The target is a TNase-like domain-containing protein from Alphaproteobacteria, possibly a single domain of it. Its binding site is a largely hydrophobic patch of β-strands bordered by loops.

Target sequence: MPRLDCALPIARTCLTRFLAAGLLAAGLALPVGAAERLDGPYPADVLEVVDGDTLLVRARIWLGTDVTVAVRLRGIDAPEARGRCPAERDLARKATRRLGDLVADGSVHLTAITGDKYGGRVVATVTGSDGRVIADDLLGEGLARPYAGRARAGWCGG

Starting binder, an 86-residue minibinder: GKEEALKLKAKMGEFFEKLKKAKNEAAKKGDKEKAILIDQLMVLILFLMVSFKSAMKSGKMTPEEMEKFRKKYEKIKEQLKKVLAQ

The predicted pose of the binder on its target:
């Protein structure tokens, strides 16, 4: 079960303000204590599709140093493979398979990277080799829902 | 075991803050190439810290696994020295 800090939705706005002005103004000092956001793009190899909104990747930033990490796709929530109803479990399989298709060439770029406060993952915007944001494809196909960090709607209709 | 892992976790966090300061210093000097290289090191250490937290949480931190994390950490530290020496 993904758990997100309600403060994550603010990261989008902090990115554009501070990065654009960072070289010009000492008076716009970086917020102390804010979650660190790394803008990218950073190339990565896909090692495993964990589920419909989670990839295991290896960072390819420098050839002599590789680090593996689980990446949650920013802004979406996918059905759980161990969900309580057959409809959720079936959608989870479809979402996982579709994510696998979207990353089939094994290459992605990561942007807007933050740490996952409650787990051992990073949260990032993930772009396929065709330049498309993968979360958008999953949302548009009904295989994931928008997620802003509060309460999750169920997948089982009630 | 657990004390050693917590010490390494703390060292990586301190190093991340050191990288952040070094990036800001390079940016203030207008050295974009150095700032970009340091930003790449920040991503590597962030990923290593997150992966280390995951391994600690799983309860599978053997001495061998711990040494793998330590070696990667030291390699990233070595790369910073190279970046700063240019």
């Amino acid at each position: 079960m993904p758990r997100l800090d309600c403060a994550l939705p603010i990261a989008r706005t902090c990115l554009t303000r501070f990065l654009a002005a960072g070289l010009l103004a000492a008076g716009l000092a970086l917020p102390v204590g804010a979650a660190e956001r790394l803008d990218g793009p950073y190339p990565a190899d896909v090692l495993e599709v964990v589920d419909g909104d989670t990839l295991l990747v290896r960072a390819r930033i420098w050839l002599g140093t590789d680090v593996t990490v689980a990446v949650r796709l920013r802004g979406i929530d996918a059905p759980e493979a161990r969900g309580r109803c057959p409809a959720e479990r079936d959608l989870a399989r479809k979402a996982t398979r579709r994510l696998g298709d979207l990353v089939a060439d094994g290459s992605v770029h990561l942007t807007a990277i933050t740490g996952d406060k409650y787990g051992g993952r990073v949260v990032a915007t993930v772009t396929g080799s065709d330049g498309r944001v993968i979360a958008d494809d999953l949302l548009g196909e009904g295989l994931a829902r928008p997620y802003a960090g509060r309460a999750r709607a169920g997948w089982c209709g009630g | 075991g657990k004390e050693e892992a917590l010490k390494l976790k703390a060292k990586m966090g301190e190093f991340f803050e050191k990288l952040k300061k070094a990036k800001n210093e390079a940016a203030k000097k207008g050295d974009k190439e150095k700032a970009i290289l340091i930003d790449q090191l920040m991503v590597l250490i962030l990923f290593l810290m997150v992966s280390f937290k995951s391994a600690m949480k799983s309860g599978k931190m053997t001495p061998e696994e711990m040494e793998k994390f330590r070696k990667k950490y030291e390699k990233i530290k070595e790369q910073l020295k190279k970046v700063l020496a240019q």

The binder lays helix 2 across the strands, with helices 1 and 3 touching the edges of the site. All structures and outcomes here are computational predictions, and none has been confirmed by experiment. Each trial mutates the template, the best binder so far, which begins as the starting design.

Trial 1 makes F47W/K53Y in helix 2. Phe47 sits in a pocket formed by target Ala59, Val67, Val69, Leu110, Ile113 and Val122, while Lys53 grazes target Gly119. Against the template, the variant is predicted to bind far more weakly. No reliable pose emerges. Tryptophan may be too large for the pocket, although the two mutations cannot be judged separately.

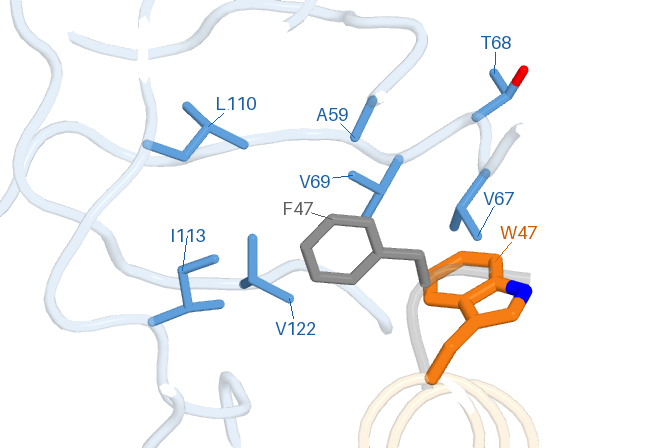
F47W among target Ala59, Val67, Val69, Leu110, Ile113 and Val122, with the old side chain gray, the new one orange and target residues blue. Dashes in these pictures mark polar contacts in a single prediction; the text follows the consensus of the predictions, so the two can differ.

Trial 2, L44R, replaces a helix 2 leucine that rests on target Ile61 and Thr65. The computed result is a probable loss in affinity. The binder adopts a different pose, in which Arg44 finds no lasting partner. A charged side chain is presumably a poor cover for this nonpolar surface.

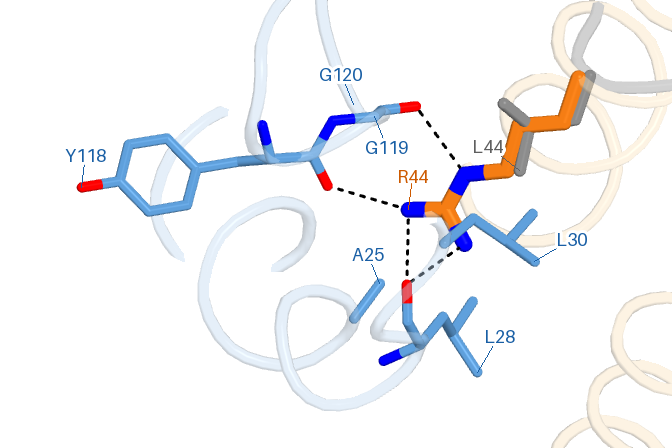
L44R near target Leu28, Leu30 and Tyr118, with the old binder laid onto the new pose.

Trial 3 makes V50A/K53I. Val50 lies against target Val69, Gly120, Arg121 and Val122, and Lys53 just reaches target Gly119. All told, the variant is expected to bind more strongly, and it becomes the template. Ala50 keeps the contact with Arg121, and Ile53 packs against Gly119 and Gly120. Binder Leu37 and Gln40 gain target Trp62, while binder Leu46 trades target Leu38 for Thr114. A smaller residue at 50 may let the helix settle, and isoleucine may cover the glycine loop better, but either could be responsible.

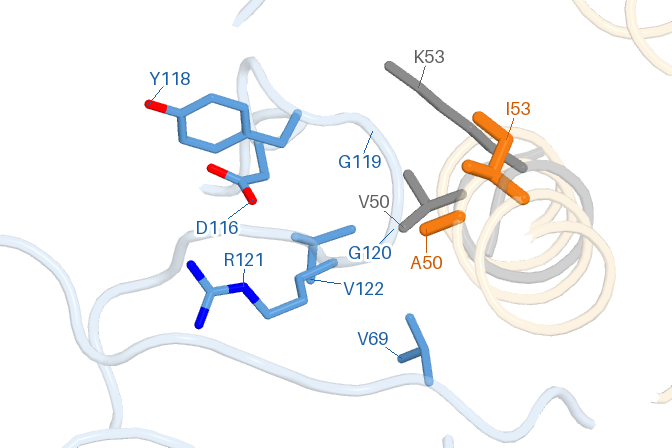
V50A and K53I beside target Gly119, Gly120, Arg121 and Val122.

Trial 4 alters a stretch of helix 2 with Q40H/L41E/M42I/L44Q. Gln40 touches target Tyr42 and Ile61 and hydrogen-bonds to Trp62, which binder Leu41 also contacts. Met42 lies on target Glu36 and Leu38, and Leu44 on Ile61 and Thr65. Compared with the template, predicted binding is weaker. The pose changes: His40 meets target Gly120, Ile42 meets target Val67, and Glu41 and Gln44 make no consistent contact. Replacing two leucines with polar residues plausibly loosens the original arrangement.

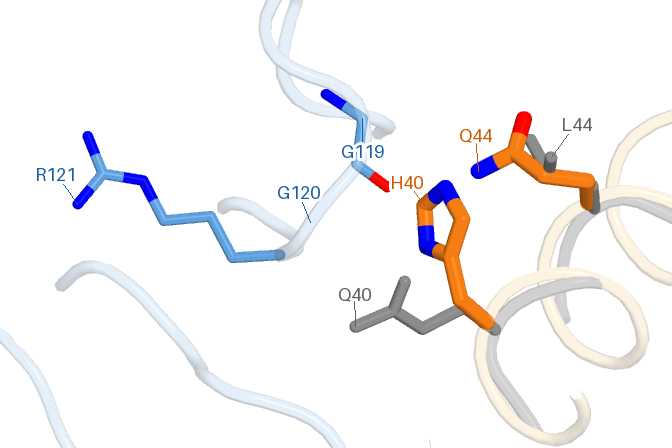
Q40H and L44Q with target Gly119, Gly120 and Arg121, the old binder laid onto the new pose.

Trial 5, V43W, changes a helix 2 valine enclosed by target Leu38, Tyr42, Ile61 and Ile113. The prediction points to a large loss in affinity, and the complex cannot be placed with confidence. A space that fits valine probably has no room for an indole ring.

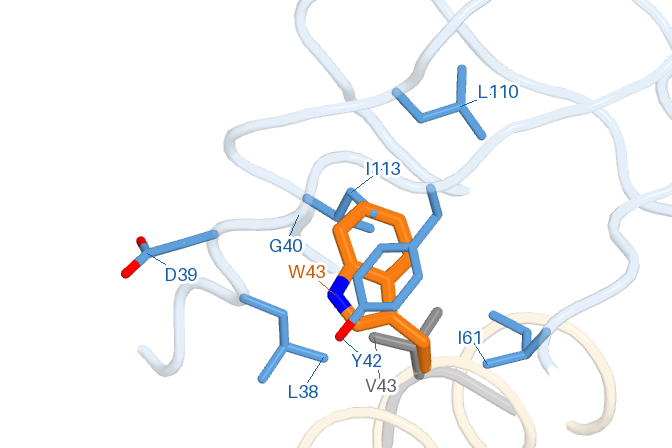
V43W among target Leu38, Tyr42, Ile61 and Ile113, with the variant laid onto the earlier design's pose.

Trial 6, D39E, lengthens a helix 2 aspartate that hydrogen-bonds to target Tyr42. Overall, the variant is modelled as binding more strongly, and it becomes the template. Glu39 packs against target Leu38, though it also lies near the like charge of target Asp39. The extra methylene may improve packing, but the contacts do not fully explain the gain.

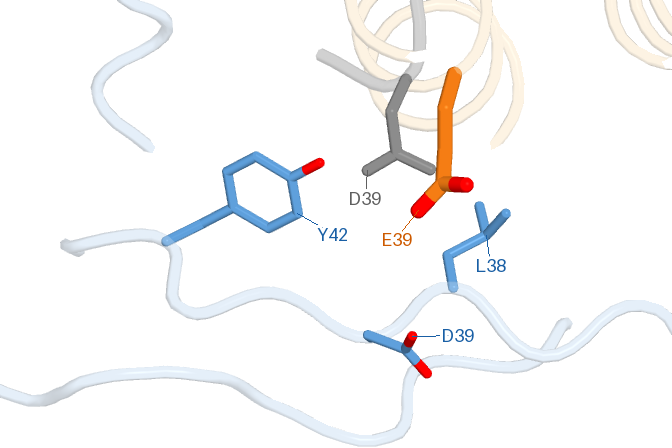
D39E beside target Leu38, Asp39 and Tyr42.

Trial 7 makes E39R/L44Y/F47I/S54R along helix 2. Glu39 rests on target Leu38, Leu44 on Ile61 and Thr65, Phe47 in its pocket, and Ser54 on target Gly120. Set against the template, the variant is predicted to bind more weakly. In a shifted pose, Arg39 forms a salt bridge with target Asp39, Tyr44 keeps Ile61, and Arg54 touches target Leu56 and Gly120. Ile47 reaches target Ile61, Val67 and Val69 but not Leu110, Ile113 or Val122. An underfilled pocket may cost more than the salt bridge returns.

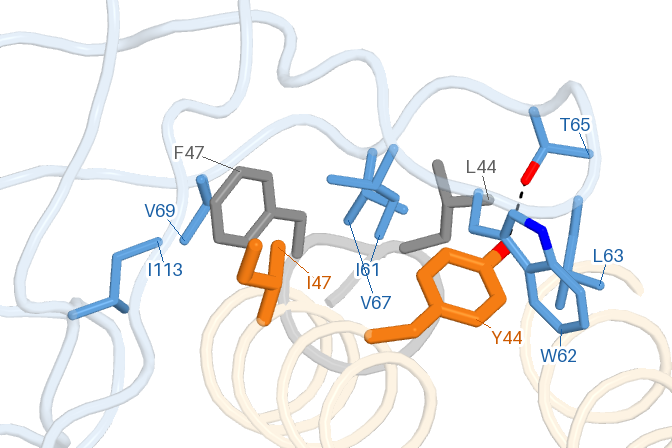
F47I and L44Y near target Ile61, Thr65, Val67 and Val69.

Trial 8 makes L46A/F47Y. Leu46 covers target Thr114, Gly115 and Val122, next to the pocket holding Phe47. The likely effect is a large drop in computed affinity. No dependable pose is found. Lost packing at 46, a hydroxyl in a nonpolar pocket, or both could account for this.

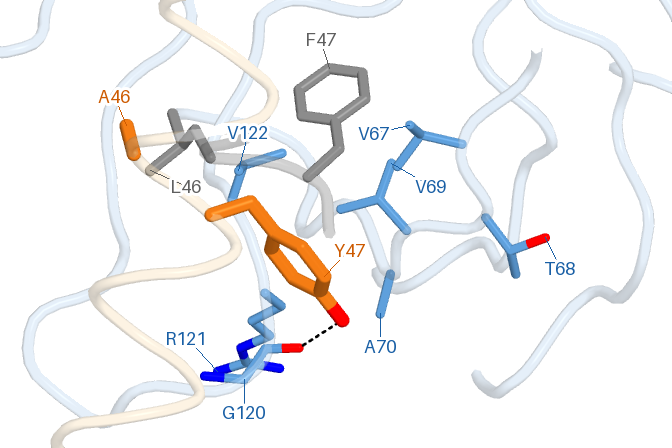
F47Y and L46A with target Val67, Val69, Arg121 and Val122.

Trial 9, Q40M, replaces a glutamine that in the current template touches target Trp62. On balance, the variant is expected to bind no differently, so the template stays. Met40 adds contacts with target Tyr42 and Ile61. This position seems to accept polar and nonpolar chains alike, and extra contacts need not bring a gain.

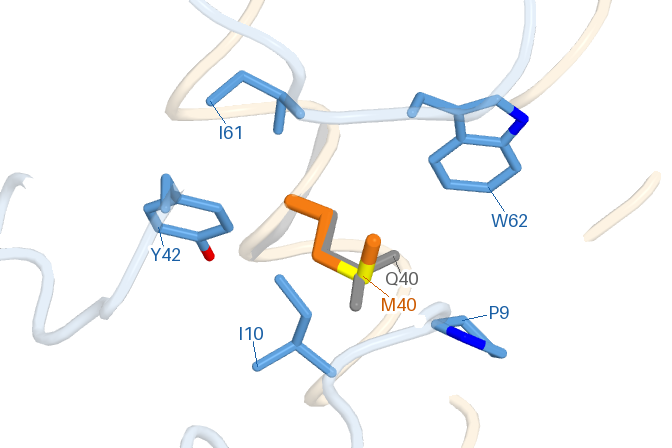
Q40M near target Tyr42, Ile61 and Trp62, with the old binder laid onto the new pose.

Trial 10 makes A50S/L80F. Ala50 lies against target Gly120 and Arg121, while Leu80 in helix 3 has no regular contact with the target. Variant and template are predicted to bind about equally, and the template is kept. Ser50 holds the same partners and Phe80 gains none. Serine is apparently small enough to stand in for alanine.

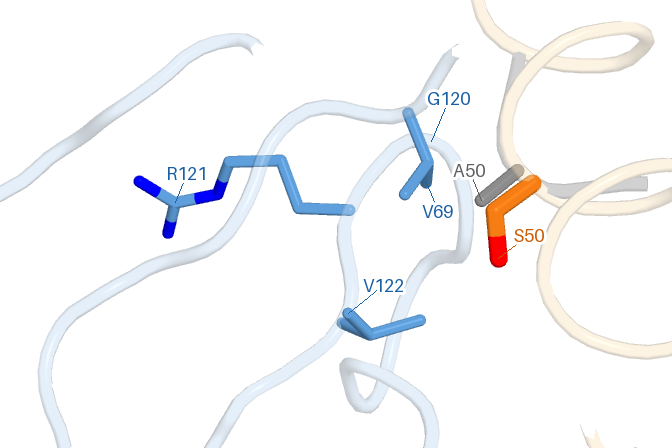
A50S beside target Val69, Gly120, Arg121 and Val122.

Trial 11 makes E17R/L46A. Glu17 in helix 1 has no stable target partner, whereas Leu46 covers target Thr114, Gly115 and Val122. The calculation suggests a large loss in affinity. Arg17 also lacks a partner, and Ala46 only brushes target Leu38 and Val122. Lost packing at 46 is the likelier cause, though an indirect effect of the charge reversal cannot be excluded.

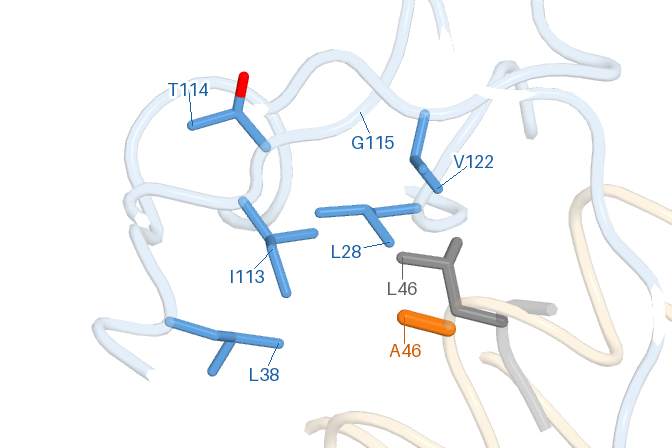
L46A near target Leu38, Thr114, Gly115 and Val122.

Trial 12, A50G, removes the methyl group that meets target Gly120 and Arg121. All told, the variant is predicted to bind more weakly. Gly50 makes only glancing contact with these residues and target Val69. Unlike alanine or serine, glycine has no side chain to pack, and its flexibility may also destabilize the helix.

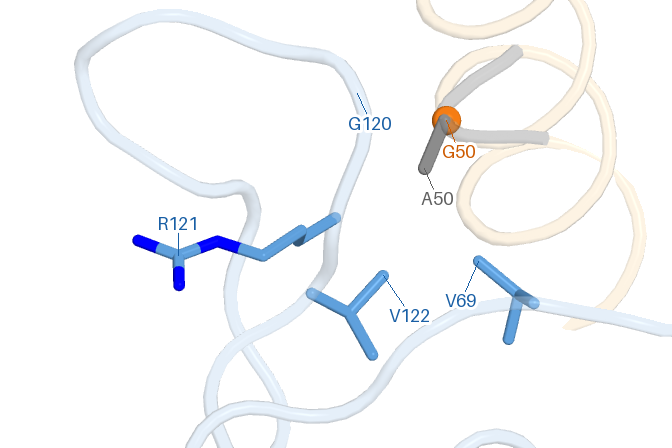
A50G beside target Val69, Gly120, Arg121 and Val122.

Trial 13 makes F16R/F47Y. Phe16 in helix 1 leans on target Glu36, and Phe47 fills the hydrophobic pocket. Relative to the template, modelled binding is far weaker. Arg16 merely skims target Val32 and Gly33, while Tyr47 keeps all of phenylalanine's neighbors. Burying a hydroxyl among nonpolar groups is typically costly, which may explain the result, as may the lost packing at 16.

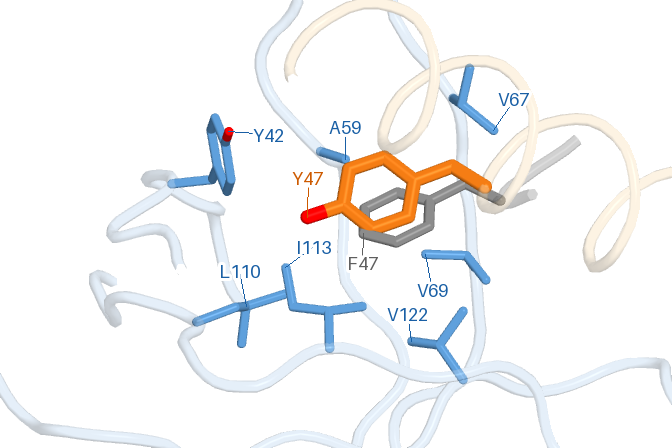
F47Y among target Ala59, Val67, Val69, Leu110, Ile113 and Val122.

Trial 14 makes E17L/E39Y/S51E/I53A. Glu17 makes no lasting target contact, Glu39 rests on target Leu38, Ser51 hydrogen-bonds to the backbone of target Thr68, and Ile53 covers target Gly119 and Gly120. The predicted outcome is a steep fall in affinity. Without a trustworthy pose, the cause is uncertain. One candidate is Glu51, whose long, charged chain is unlikely to reproduce serine's short hydrogen bond.

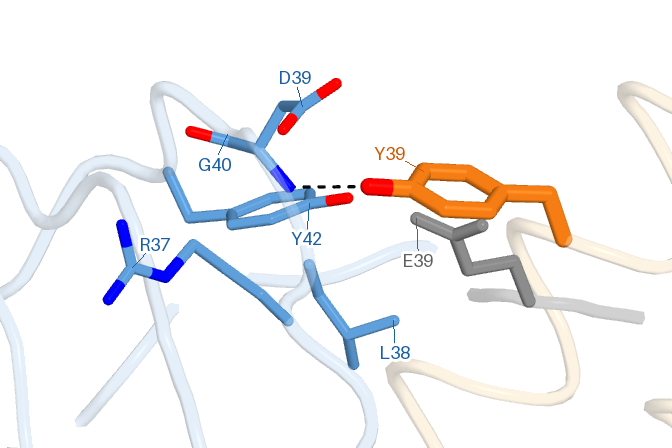
E39Y near target Leu38, Asp39 and Tyr42.

Trial 15 makes F16Y/V43I/F47Y/K75R. Phe16 touches target Glu36, Val43 touches target Leu38 and Tyr42, and Phe47 occupies the pocket. Lys75 in helix 3 hydrogen-bonds to the backbone of target Gly64. Taken together, the mutations are expected to weaken binding greatly. Tyr16 barely reaches target Glu36 and Leu38, Ile43 gains target Ile113 as Tyr47 loses it, and Arg75 bonds to target Thr65 instead. Every variant with Tyr47 so far has fared much worse, which implicates its hydroxyl, although none carries F47Y alone.

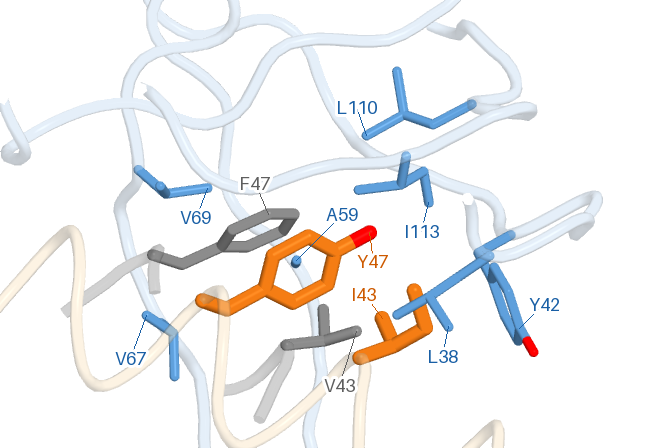
F47Y and V43I among target Leu38, Tyr42, Val67, Leu110 and Ile113.

Trial 16 makes L6E/A35L/E39Q/Q40M. Leu6 in helix 1 and Ala35 in helix 2 have no steady partners on the target, Glu39 meets target Leu38, and Gln40 meets target Trp62. Variant and template have similar predicted affinity, so the template stands. Glu6 and Leu35 remain without partners, Gln39 grazes target Tyr42, and Met40 spans target Tyr42, Ile61 and Trp62. Neither a negative charge at 39 nor its packing on Leu38 appears essential in this combination.

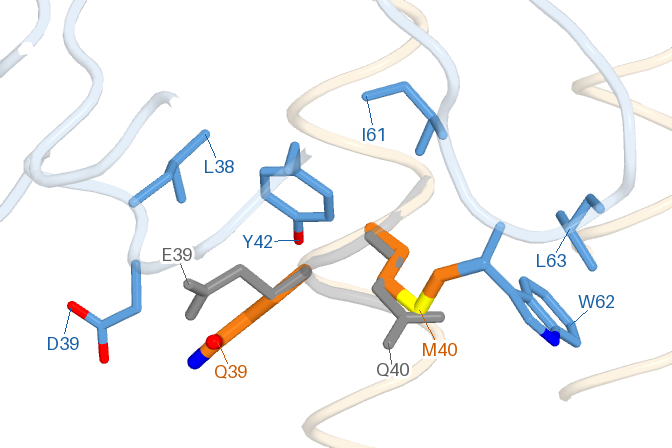
Q40M and E39Q near target Leu38, Asp39, Tyr42, Ile61 and Trp62.

Trial 17 makes L41F/I53Y. Leu41 has no consistent target contact in this template, and Ile53 covers target Gly119 and Gly120. There is probably no real difference in computed affinity, and the template is retained. Phe41 reaches target Trp62, and Tyr53 covers the same glycines. Binder Ile76 gains target Thr65, while binder Lys57 loses its hydrogen bond to the backbone of target Tyr118. Tolerance of tyrosine at 53 suggests that Trp47 was the main problem in trial 1.

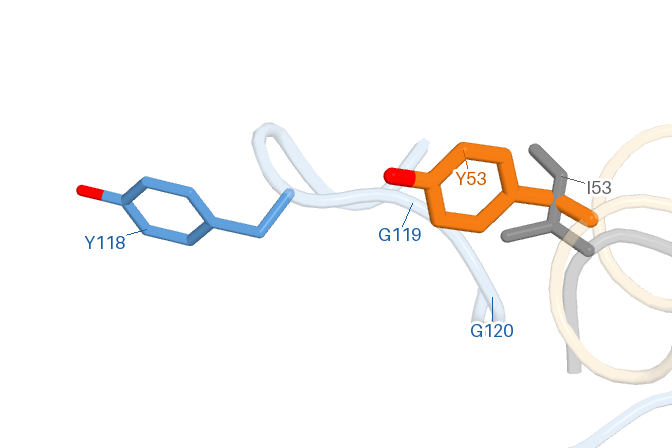
I53Y beside target Tyr118, Gly119 and Gly120.

Trial 18 makes F15A/K23R/Q40R/L44I. Phe15 and Lys23 in helix 1 make no regular target contact, Gln40 touches target Trp62, and Leu44 rests on target Ile61 and Thr65. Overall, the variant is predicted to bind more strongly, and it becomes the template. Arg23 forms a salt bridge with target Glu36 and a hydrogen bond to the backbone of target Arg37. Arg40 lies along target Ile61 and Trp62, Ile44 keeps Ile61, and Ala15 has no partner. Binder Glu39 also gains a hydrogen bond to the backbone of target Gly40, and binder Gln79 meets target Leu63. The new polar bonds are a plausible source of the gain, but no mutation is isolated.

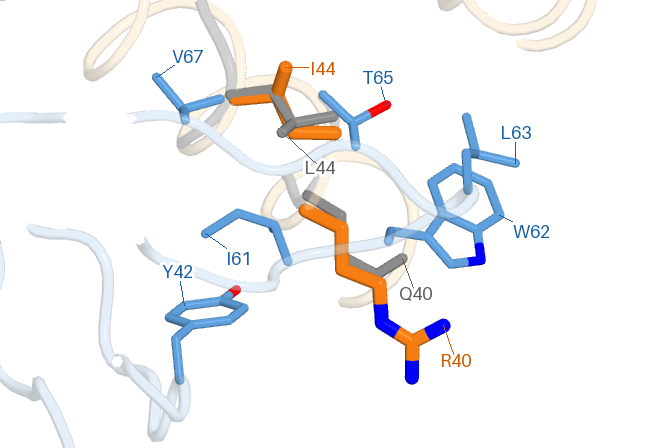
L44I and Q40R near target Tyr42, Ile61, Trp62 and Thr65.

This variant is the best design overall. It carries F15A/K23R/D39E/Q40R/L44I/V50A/K53I and is predicted to bind far more strongly than the starting design, with a confidently modelled interface.

Final sequence: GKEEALKLKAKMGEAFEKLKKARNEAAKKGDKEKAILIERLMVIILFLMASFISAMKSGKMTPEEMEKFRKKYEKIKEQLKKVLAQ

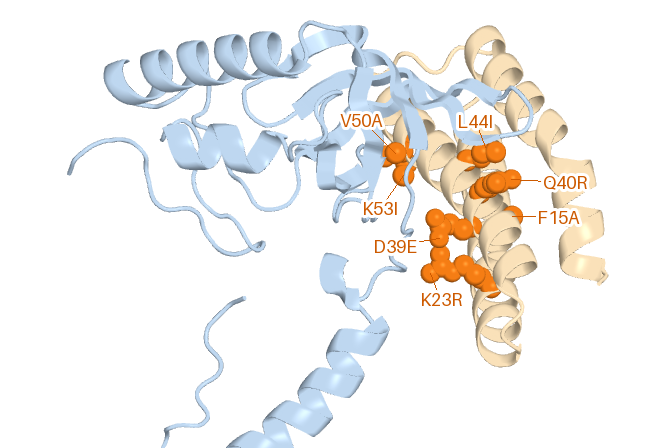
The final complex, with the target pale blue, the binder pale orange and side chains that differ from the start shown as orange spheres.

For this target, the predictions favor a helix with a closely fitted hydrophobic face. At its center, binder Phe47 fills the pocket between target Ala59, Val67, Val69, Leu110, Ile113 and Val122. Around it, they favor a compact valine at binder position 43, leucine or isoleucine at 44 against target Ile61, and leucine at 46 against target Val122. Position 50 suits alanine or serine, and 53 accepts isoleucine or tyrosine over the target's glycine loop.

At the rim, the favored design has Glu39 beside target Leu38 and Tyr42, a long side chain at 40 along target Trp62, and Phe16 and Arg23 at target Glu36. It also keeps binder Ser51, Lys57, Lys72 and Lys75 hydrogen-bonded to the target backbone, although their separate contributions are untested.

The predictions argue most directly against tryptophan at binder position 43, arginine at 44 and glycine at 50. With less certainty, because the mutations came in groups, they also argue against replacing Phe47 with tryptophan, tyrosine or isoleucine, and against trimming Leu46 to alanine.